Target, a bacterial transcriptional regulator of the BolA protein family: MAMPAAEIEAMIRAALPDAIVEITDLAGDGDHYSARVVSQAFAGLTRVKQHKLVYDALGGRMGGQLHALQLTTSVPN

Starting antibody Fv: VH: EVQLVQSGAEVKKPGSSVKVSCKASGGTSRSSPSSWVRQAPGQGLEWMGGIKLDSGTTNYAQKFQGRVTITADESTSTAYMELSSLRSEDTAVYYCARWTINDDFVIQVSWGQGTLVTVSS VL: NFMLTQPHSVSESPGKTVTISCTRSSGNIVRNAVYWYQQRPGSAPTTVIYRNDKRPSGVPDRFSGSIDSSSNSASLTISGLKTEDEADYYCQSYDDSVNVKVFGGGTKLTVL

Here is the predicted structure of the unmutated complex.
Amino acid sequence: MAMPAAEIEAMIRAALPDAIVEITDLAGDGDHYSARVVSQAFAGLTRVKQHKLVYDALGGRMGGQLHALQLTTSVPN
Amino acid sequence: EVQLVQSGAEVKKPGSSVKVSCKASGGTSRSSPSSWVRQAPGQGLEWMGGIKLDSGTTNYAQKFQGRVTITADESTSTAYMELSSLRSEDTAVYYCARWTINDDFVIQVSWGQGTLVTVSS
Amino acid sequence: NFMLTQPHSVSESPGKTVTISCTRSSGNIVRNAVYWYQQRPGSAPTTVIYRNDKRPSGVPDRFSGSIDSSSNSASLTISGLKTEDEADYYCQSYDDSVNVKVFGGGTKLTVL
């Protein structure tokens, strides 16, 4: 079953309350999303660790309800 | 690259049905088209419905609910769209289309050549 | 359900730049990726932009796409216009609340 973009956003914001989150359904399939996440929590972290914070926020949904997620992470200006 | 080839033009009477086929070749042989879009003469593109290839779940535009049936045969990589209770305003070119996404998130949208269905008495 | 609104027609001279808008009536334009199709008379549509701003292989770099969240719109920009660009252009997105694909009404581009 497709996982709604609003649910993905809510899970990220719950773990990263300051985040600016843009979720896009890439093909209208509910399986492939891109997410742009901006948070001060990423400061000083490698890209791998920044992505890990986002994946952890999704509570193991990667590979289950959420098929694929393309991430872009950054620190606020 | 996926190529989509549709069945030939049809002339139909009001009240009848039409079934258009769309065969995919290239790419993976077990894939099929995911959407049907029509275009009346001089008009824009209008989405009719689609089928999710992994689940077989269909979705139809409200306008066509009850008159359209979309099916797929994965073994032949062929999709079908059947439109019943035809009216003169159903005269259009009917397109099949397929959205595919690869591991690098590159999306290919392939369109069939179109099938003219003419509904006249 | 949302609609995508495009101008009916636009025109511009060869060598110039044109922008075709696609405004989403409700919900957020960034929520669902926008696609742009070119359709010449008598032909099936072909894709010129996918995922908001990406070009398929073989599409010239004078075609570009963008999203403006403040106006809730997408845009197709064609620079260095050529007479071969004269066609109908459609934007398309996806409404995941009702699981349908949504097309704009189309824009006829005339290259004068």

The site centres on a target strand ending at D25 and the loop that follows, from L26 to H32, flanked by a helix bearing A5 and by the stretch from A68 to Q70. Antibody residues are marked VH or VL and numbered sequentially along each chain; unmarked residues are the target's. All structures and outcomes here are computed predictions, and none is measured.

## Candidate 1

Three mutations come together: S to I at VH position 32, R to Y at VL position 31 and K to R at VL position 101. The result is a better predicted binder and becomes the running best. The tyrosine keeps the backbone hydrogen bond to D25, extends the helix contact from A5 to A6 and E9, and hydrogen-bonds to E9. VL R101 bonds to the backbone of A27, which the lysine only grazed, while VL Y94 loses its bond to G28. VH I32 makes no lasting contact. The credit cannot be divided among the three.

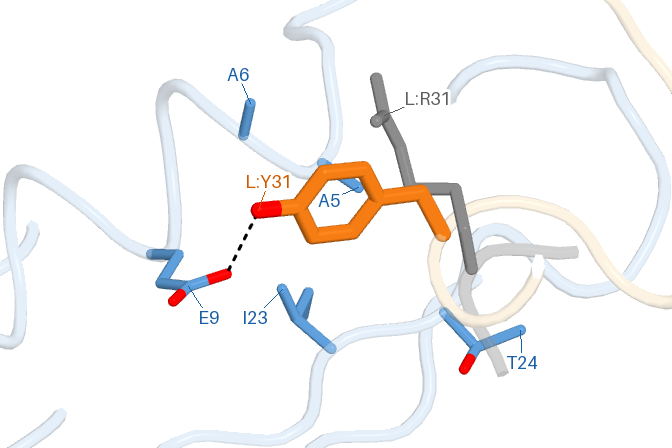
R to Y at VL position 31 near A5, A6 and E9, with the old side chain gray, the new one orange and target residues blue. These views use one predicted model apiece and draw its polar contacts as dashes; the description keeps to bonds found in a majority of the models.

## Candidate 2

Y to T at VL position 94 ranks higher and is carried forward. Threonine rests against G28 as the tyrosine did, but VL N99 now makes a backbone hydrogen bond with G28, and VH K52 forms a salt bridge with D31. The smaller side chain probably lets the target loop settle more closely between the chains.

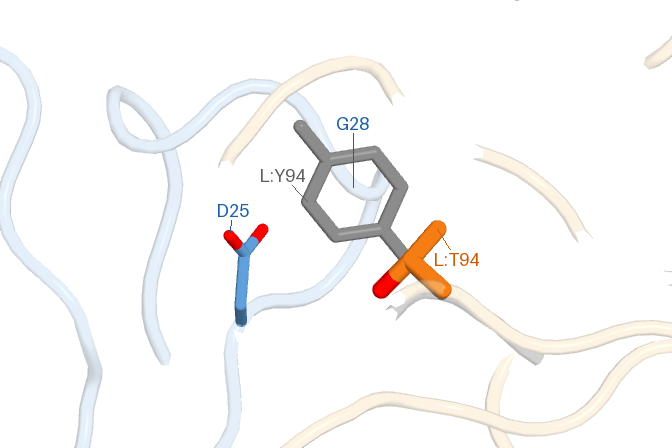
Y to T at VL position 94, beside D25 and G28.

## Candidate 3

With I to L at VH position 101 and Y to K at VL position 31, the modelled interaction gets much weaker. Leucine still meets H32. Lysine makes a salt bridge with E9 but gives up the ring's packing against A5, A6, E9 and I23, and the bridge from VH K52 to D31 also goes. One exposed ion pair may not repay those losses, though either mutation could be responsible.

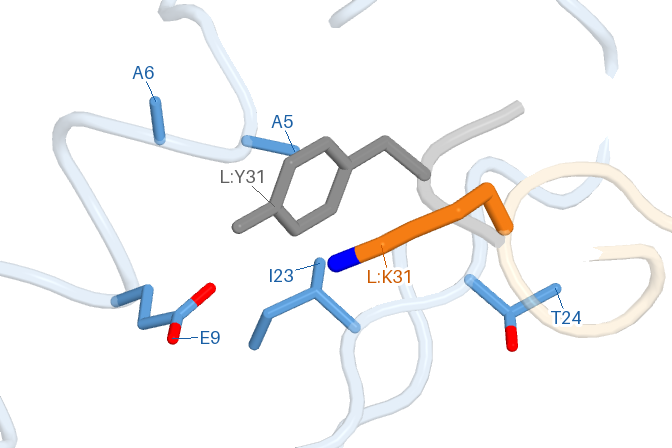
Y to K at VL position 31, near A5, A6, E9 and I23.

## Candidate 4

R to S at VL position 51 ranks about the same, so the running best keeps arginine. That arginine lies against L26 and hydrogen-bonds to Q70, whereas serine hardly reaches L26. Either these contacts contribute little, or a new one between VH I107 and A27 offsets their loss.

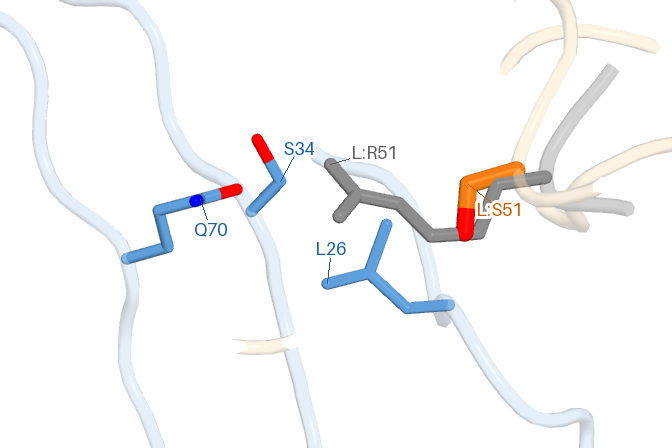
R to S at VL position 51, with L26, S34 and Q70.

## Candidate 5

In VH, I to E at position 32, I to F at position 101 and F to S at position 105 give a far poorer predicted binder. VH F101 adds A27 to the contact with H32, but VH S105 merely brushes Q70, where the ring covered L26, A68, L69 and Q70. Uncovering that largely nonpolar patch is a likely cost. The glutamate finds no steady partner and may be unwelcome near D29.

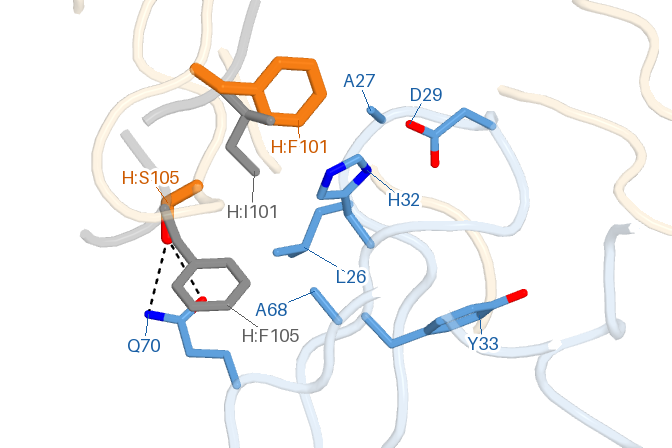
F to S at VH position 105 and I to F at VH position 101, near L26, A27, H32 and Q70.

## Candidate 6

Pairing F to N at VH position 105 with R to T at VL position 51 is expected to hurt. Asparagine touches L26 and hydrogen-bonds to Q70 but leaves A68 and L69. Threonine keeps L26 and loses the arginine's bond to Q70. Since serine is tolerated at VL position 51, the missing ring is the likelier cause.

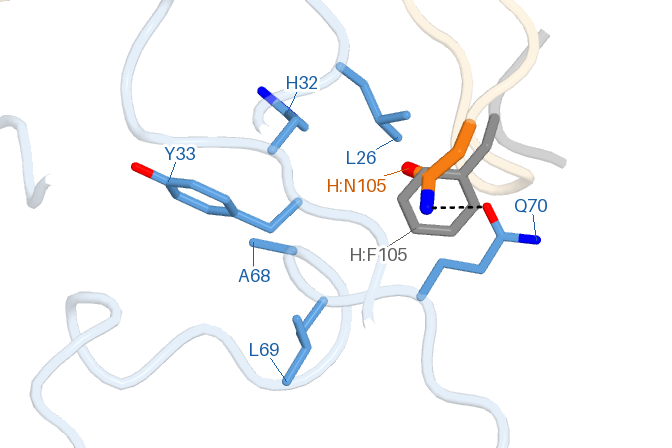
F to N at VH position 105, facing L26, A68, L69 and Q70.

## Candidate 7

F to G at VH position 105 and V to G at VL position 30 together rank far lower. VH G105 has no side chain to cover the ring's patch. VL G30 retains the hydrogen bond to T24, which needs only its backbone. Beyond the lost packing, two glycines may also loosen the binding loops.

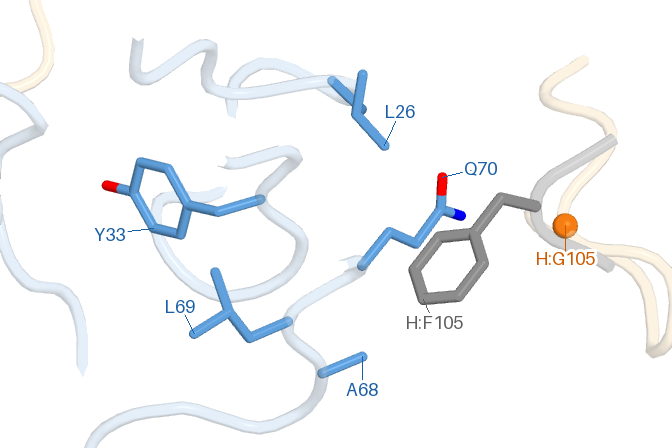
F to G at VH position 105, opposite L26, A68, L69 and Q70.

## Candidate 8

This candidate combines K to H at VH position 52, V to Y at VL position 30 and Y to L at VL position 35. Predicted binding is much poorer. The new tyrosine bonds to E9 and leans on E22. Histidine, however, loses both the salt bridge to D31 and the bond to the D29 backbone, and leucine has no hydroxyl for the L26 backbone. Releasing the central loop plausibly outweighs the gains at the edge.

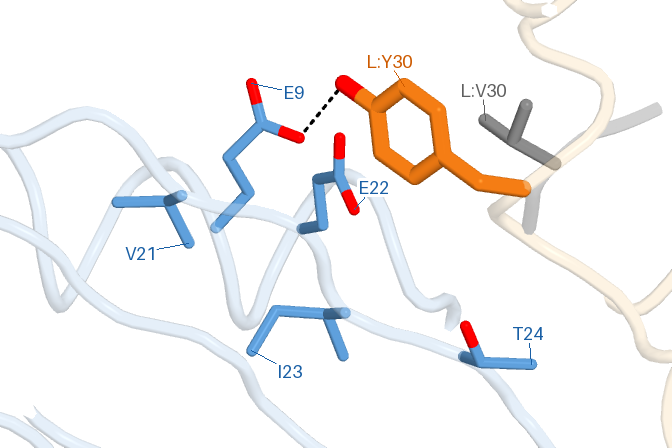
V to Y at VL position 30, near E9, E22 and T24.

## Candidate 9

In VL, N to G at position 32, A to L at position 33 and Y to H at position 35 rank far below the running best. No reliable bound arrangement emerges, so the new contacts cannot be read. In the running best, VL A33 pairs its backbone with D25 and VL Y35 bonds to the L26 backbone. A bulkier residue at the first and a shorter one at the second could spoil that fit.

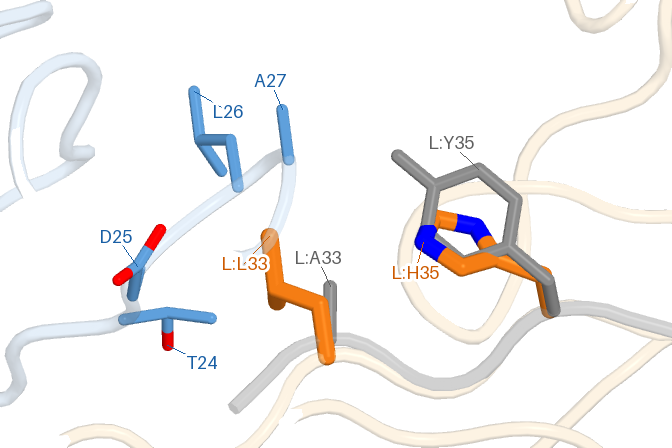
A to L at VL position 33 and Y to H at VL position 35, laid onto the earlier design's pose beside D25 and L26.

## Candidate 10

I to V at VH position 101, R to N at VL position 51 and R to E at VL position 101 are expected to hurt badly. The placement on the target is again uncertain. The original residues contact H32, L26 with Q70, and A27, respectively. The charge reversal is a reasonable suspect, since glutamate cannot donate arginine's hydrogen bond and would face an acidic loop, but it is not tested alone.

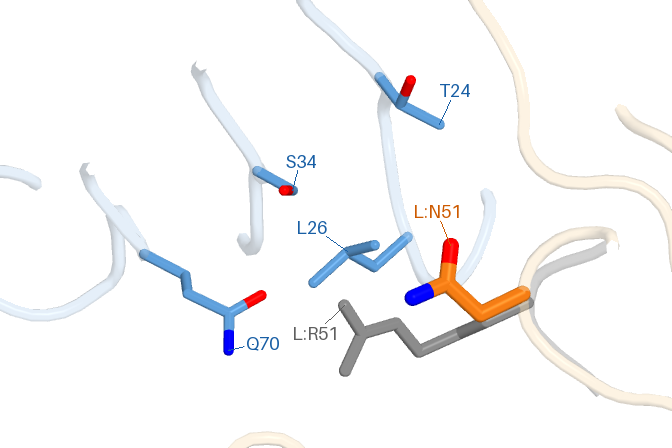
R to N at VL position 51, with L26 and Q70.

## Candidate 11

The modelled interaction weakens sharply with D to N at VH position 104 and F to V at VH position 105. Asparagine gains contact with A68 and a bond to the H67 backbone, but valine scarcely reaches Q70. VH I107 and VL R51 both leave L26, and the latter loses Q70 too, suggesting that the neighbourhood shifts without the ring.

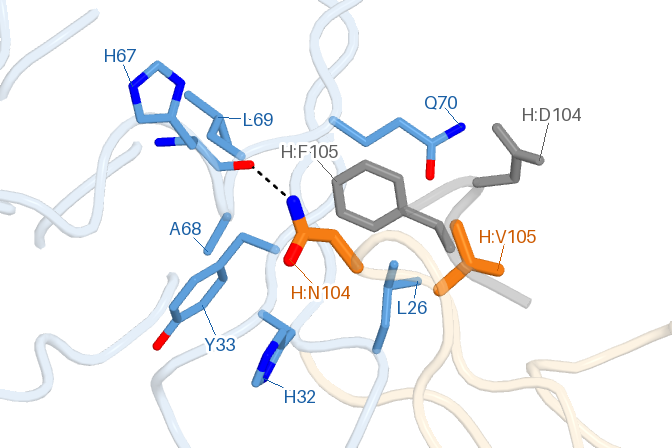
F to V at VH position 105 and D to N at VH position 104, near L26, H67, A68 and Q70.

## Candidate 12

On its own, A to Q at VL position 33 makes a far poorer predicted binder. The variant has no dependable pose. Alanine sits against L26 with its backbone bonded to D25, so there is probably too little room for a long side chain.

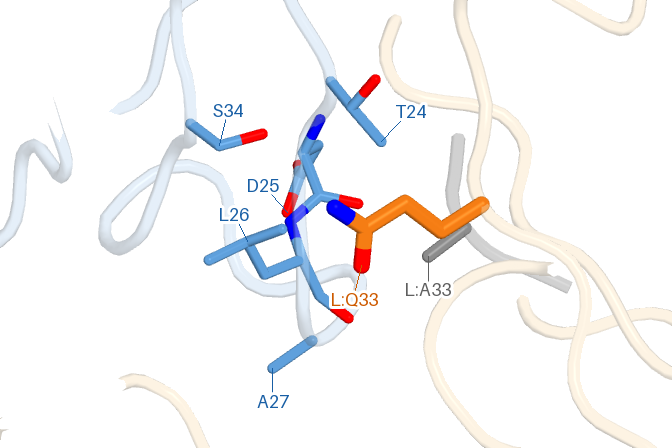
A to Q at VL position 33, laid onto the earlier design's pose near T24, D25 and L26.

## Candidate 13

P to I at VH position 33, with Y to R at VL position 31, ranks higher and becomes the running best. Isoleucine keeps the proline's contact with D29 and adds A27. The restored arginine covers less helix than tyrosine but forms a salt bridge with E9, which it lacks in the starting design. VH I32 now meets H32, VH W99 meets A27 and VL V30 meets E22. Closer packing around the loop may explain the gain, although neither mutation is isolated.

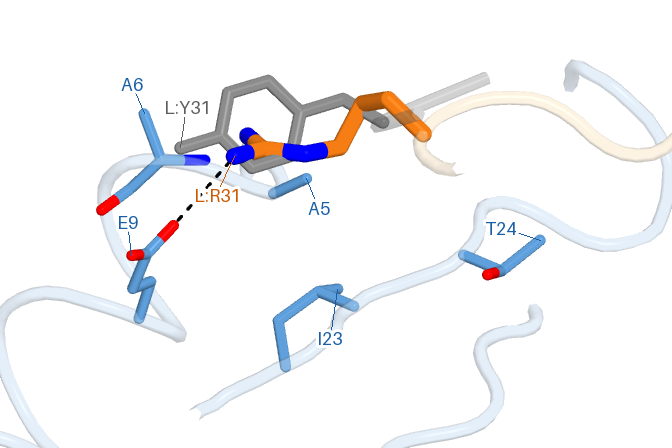
Y to R at VL position 31, alongside A5, A6 and E9.

## Candidate 14

F to S at VH position 105, this time alone, ranks lower. Serine retains Q70 but abandons L26, H67, A68 and L69, which supports the idea that the ring's broad coverage matters.

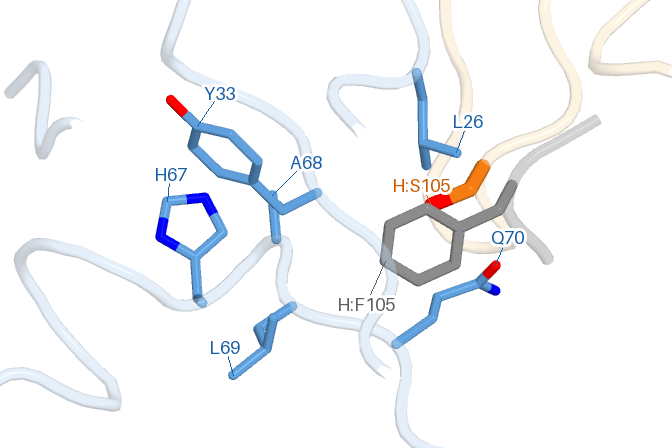
F to S at VH position 105, with L26 and H67 through Q70.

## Candidate 15

With F to T at VH position 105, the modelled interaction gets weaker. Threonine touches L26 and hydrogen-bonds to Q70, but misses H67 through L69, and VH I33 slips off A27. As with asparagine, a polar bond seems a poor trade for aromatic surface.

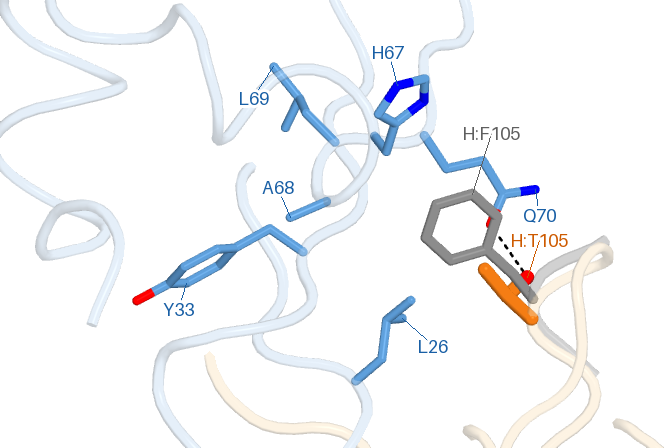
F to T at VH position 105, near L26, H67, A68 and Q70.

## Candidate 16

R to H at VL position 31 is expected to hurt. Histidine preserves the backbone bond to D25 and touches A6 as well as A5, but the salt bridge to E9 becomes a hydrogen bond. Being small and mostly neutral, it probably offers neither arginine's charge nor tyrosine's breadth.

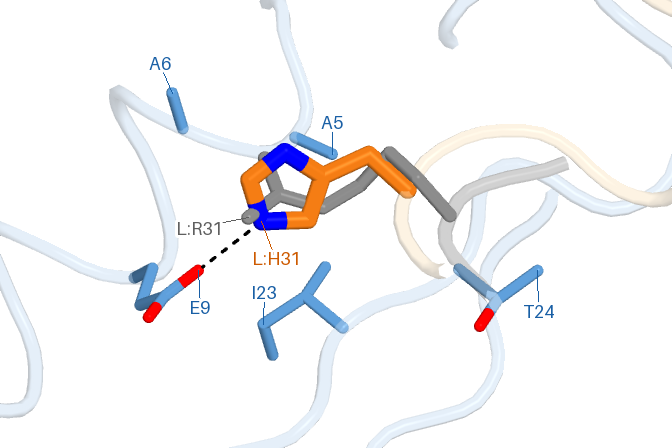
R to H at VL position 31, beside A5, A6 and E9.

## Candidate 17

F to L at VH position 105 and A to I at VL position 33 yield a much poorer predicted binder. Leucine holds H67 through Q70 but loses L26. Isoleucine contacts T24 and L26, yet the backbone bond to D25 is gone, as though its branched side chain props the chains apart. That fits the other substitutions at VL position 33, though both mutations may contribute.

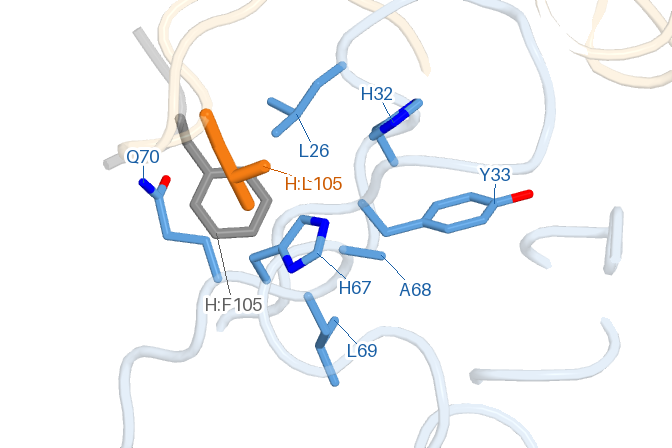
F to L at VH position 105, among L26, H67, A68, L69 and Q70.

## Candidate 18

D to N at VH position 104 leaves the ranking essentially unchanged and is not kept. Both side chains only skim Q70, so the charge appears unimportant. This points to the valine as the main liability in candidate 11.

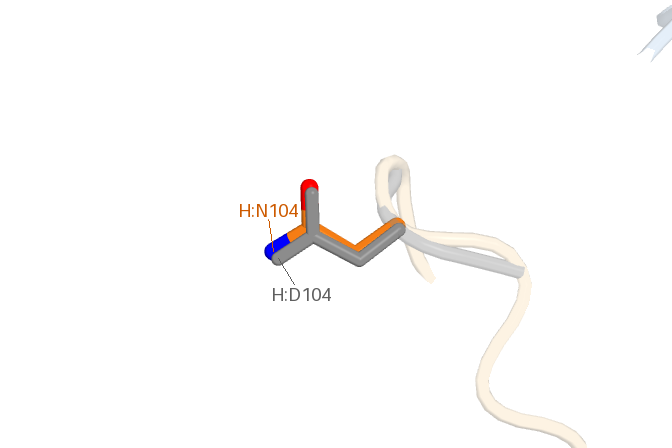
D to N at VH position 104, with no target residue close enough to be drawn.

## The overall best and what the target wants

Candidate 13 is the best design of the series: VH: EVQLVQSGAEVKKPGSSVKVSCKASGGTSRSIISSWVRQAPGQGLEWMGGIKLDSGTTNYAQKFQGRVTITADESTSTAYMELSSLRSEDTAVYYCARWTINDDFVIQVSWGQGTLVTVSS VL: NFMLTQPHSVSESPGKTVTISCTRSSGNIVRNAVYWYQQRPGSAPTTVIYRNDKRPSGVPDRFSGSIDSSSNSASLTISGLKTEDEADYYCQSTDDSVNVRVFGGGTKLTVL

It is a far better predicted binder than the start, and its interface is modelled with confidence. It carries isoleucine at VH positions 32 and 33, threonine at VL position 94 and arginine at VL position 101, with VL position 31 back at its original arginine.

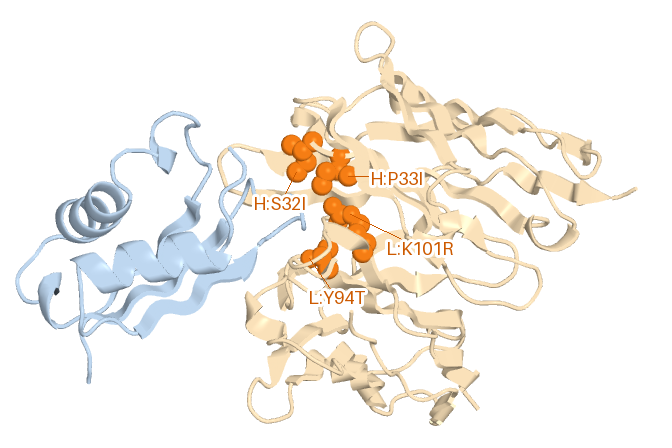
The whole final complex, with the target pale blue, the binder pale orange and side chains that differ from the start as orange spheres.

The predictions favor a binder that pairs its backbone with T24 and D25 and encloses the loop beyond. The clearest preferences are a small alanine at VL position 33 and phenylalanine at VH position 105, spanning L26 and H67 through Q70. Threonine is preferred to tyrosine at VL position 94, beside G28. At VL position 31, facing E9, arginine outranks histidine, and tyrosine also appears in an improved design.

On the less direct evidence of combined mutations, the predictions favor nonpolar packing from VH positions 32 and 33, hydrogen-bond donors at VL Y35 and VL R101 for the loop backbone, and the positive charge of VH K52 near D31. VL position 51 tolerates serine, and VH position 104 tolerates asparagine. The changes to avoid are added bulk at VL position 33, smaller or polar replacements for VH F105, and peripheral contacts gained at the expense of the bonds to the central loop.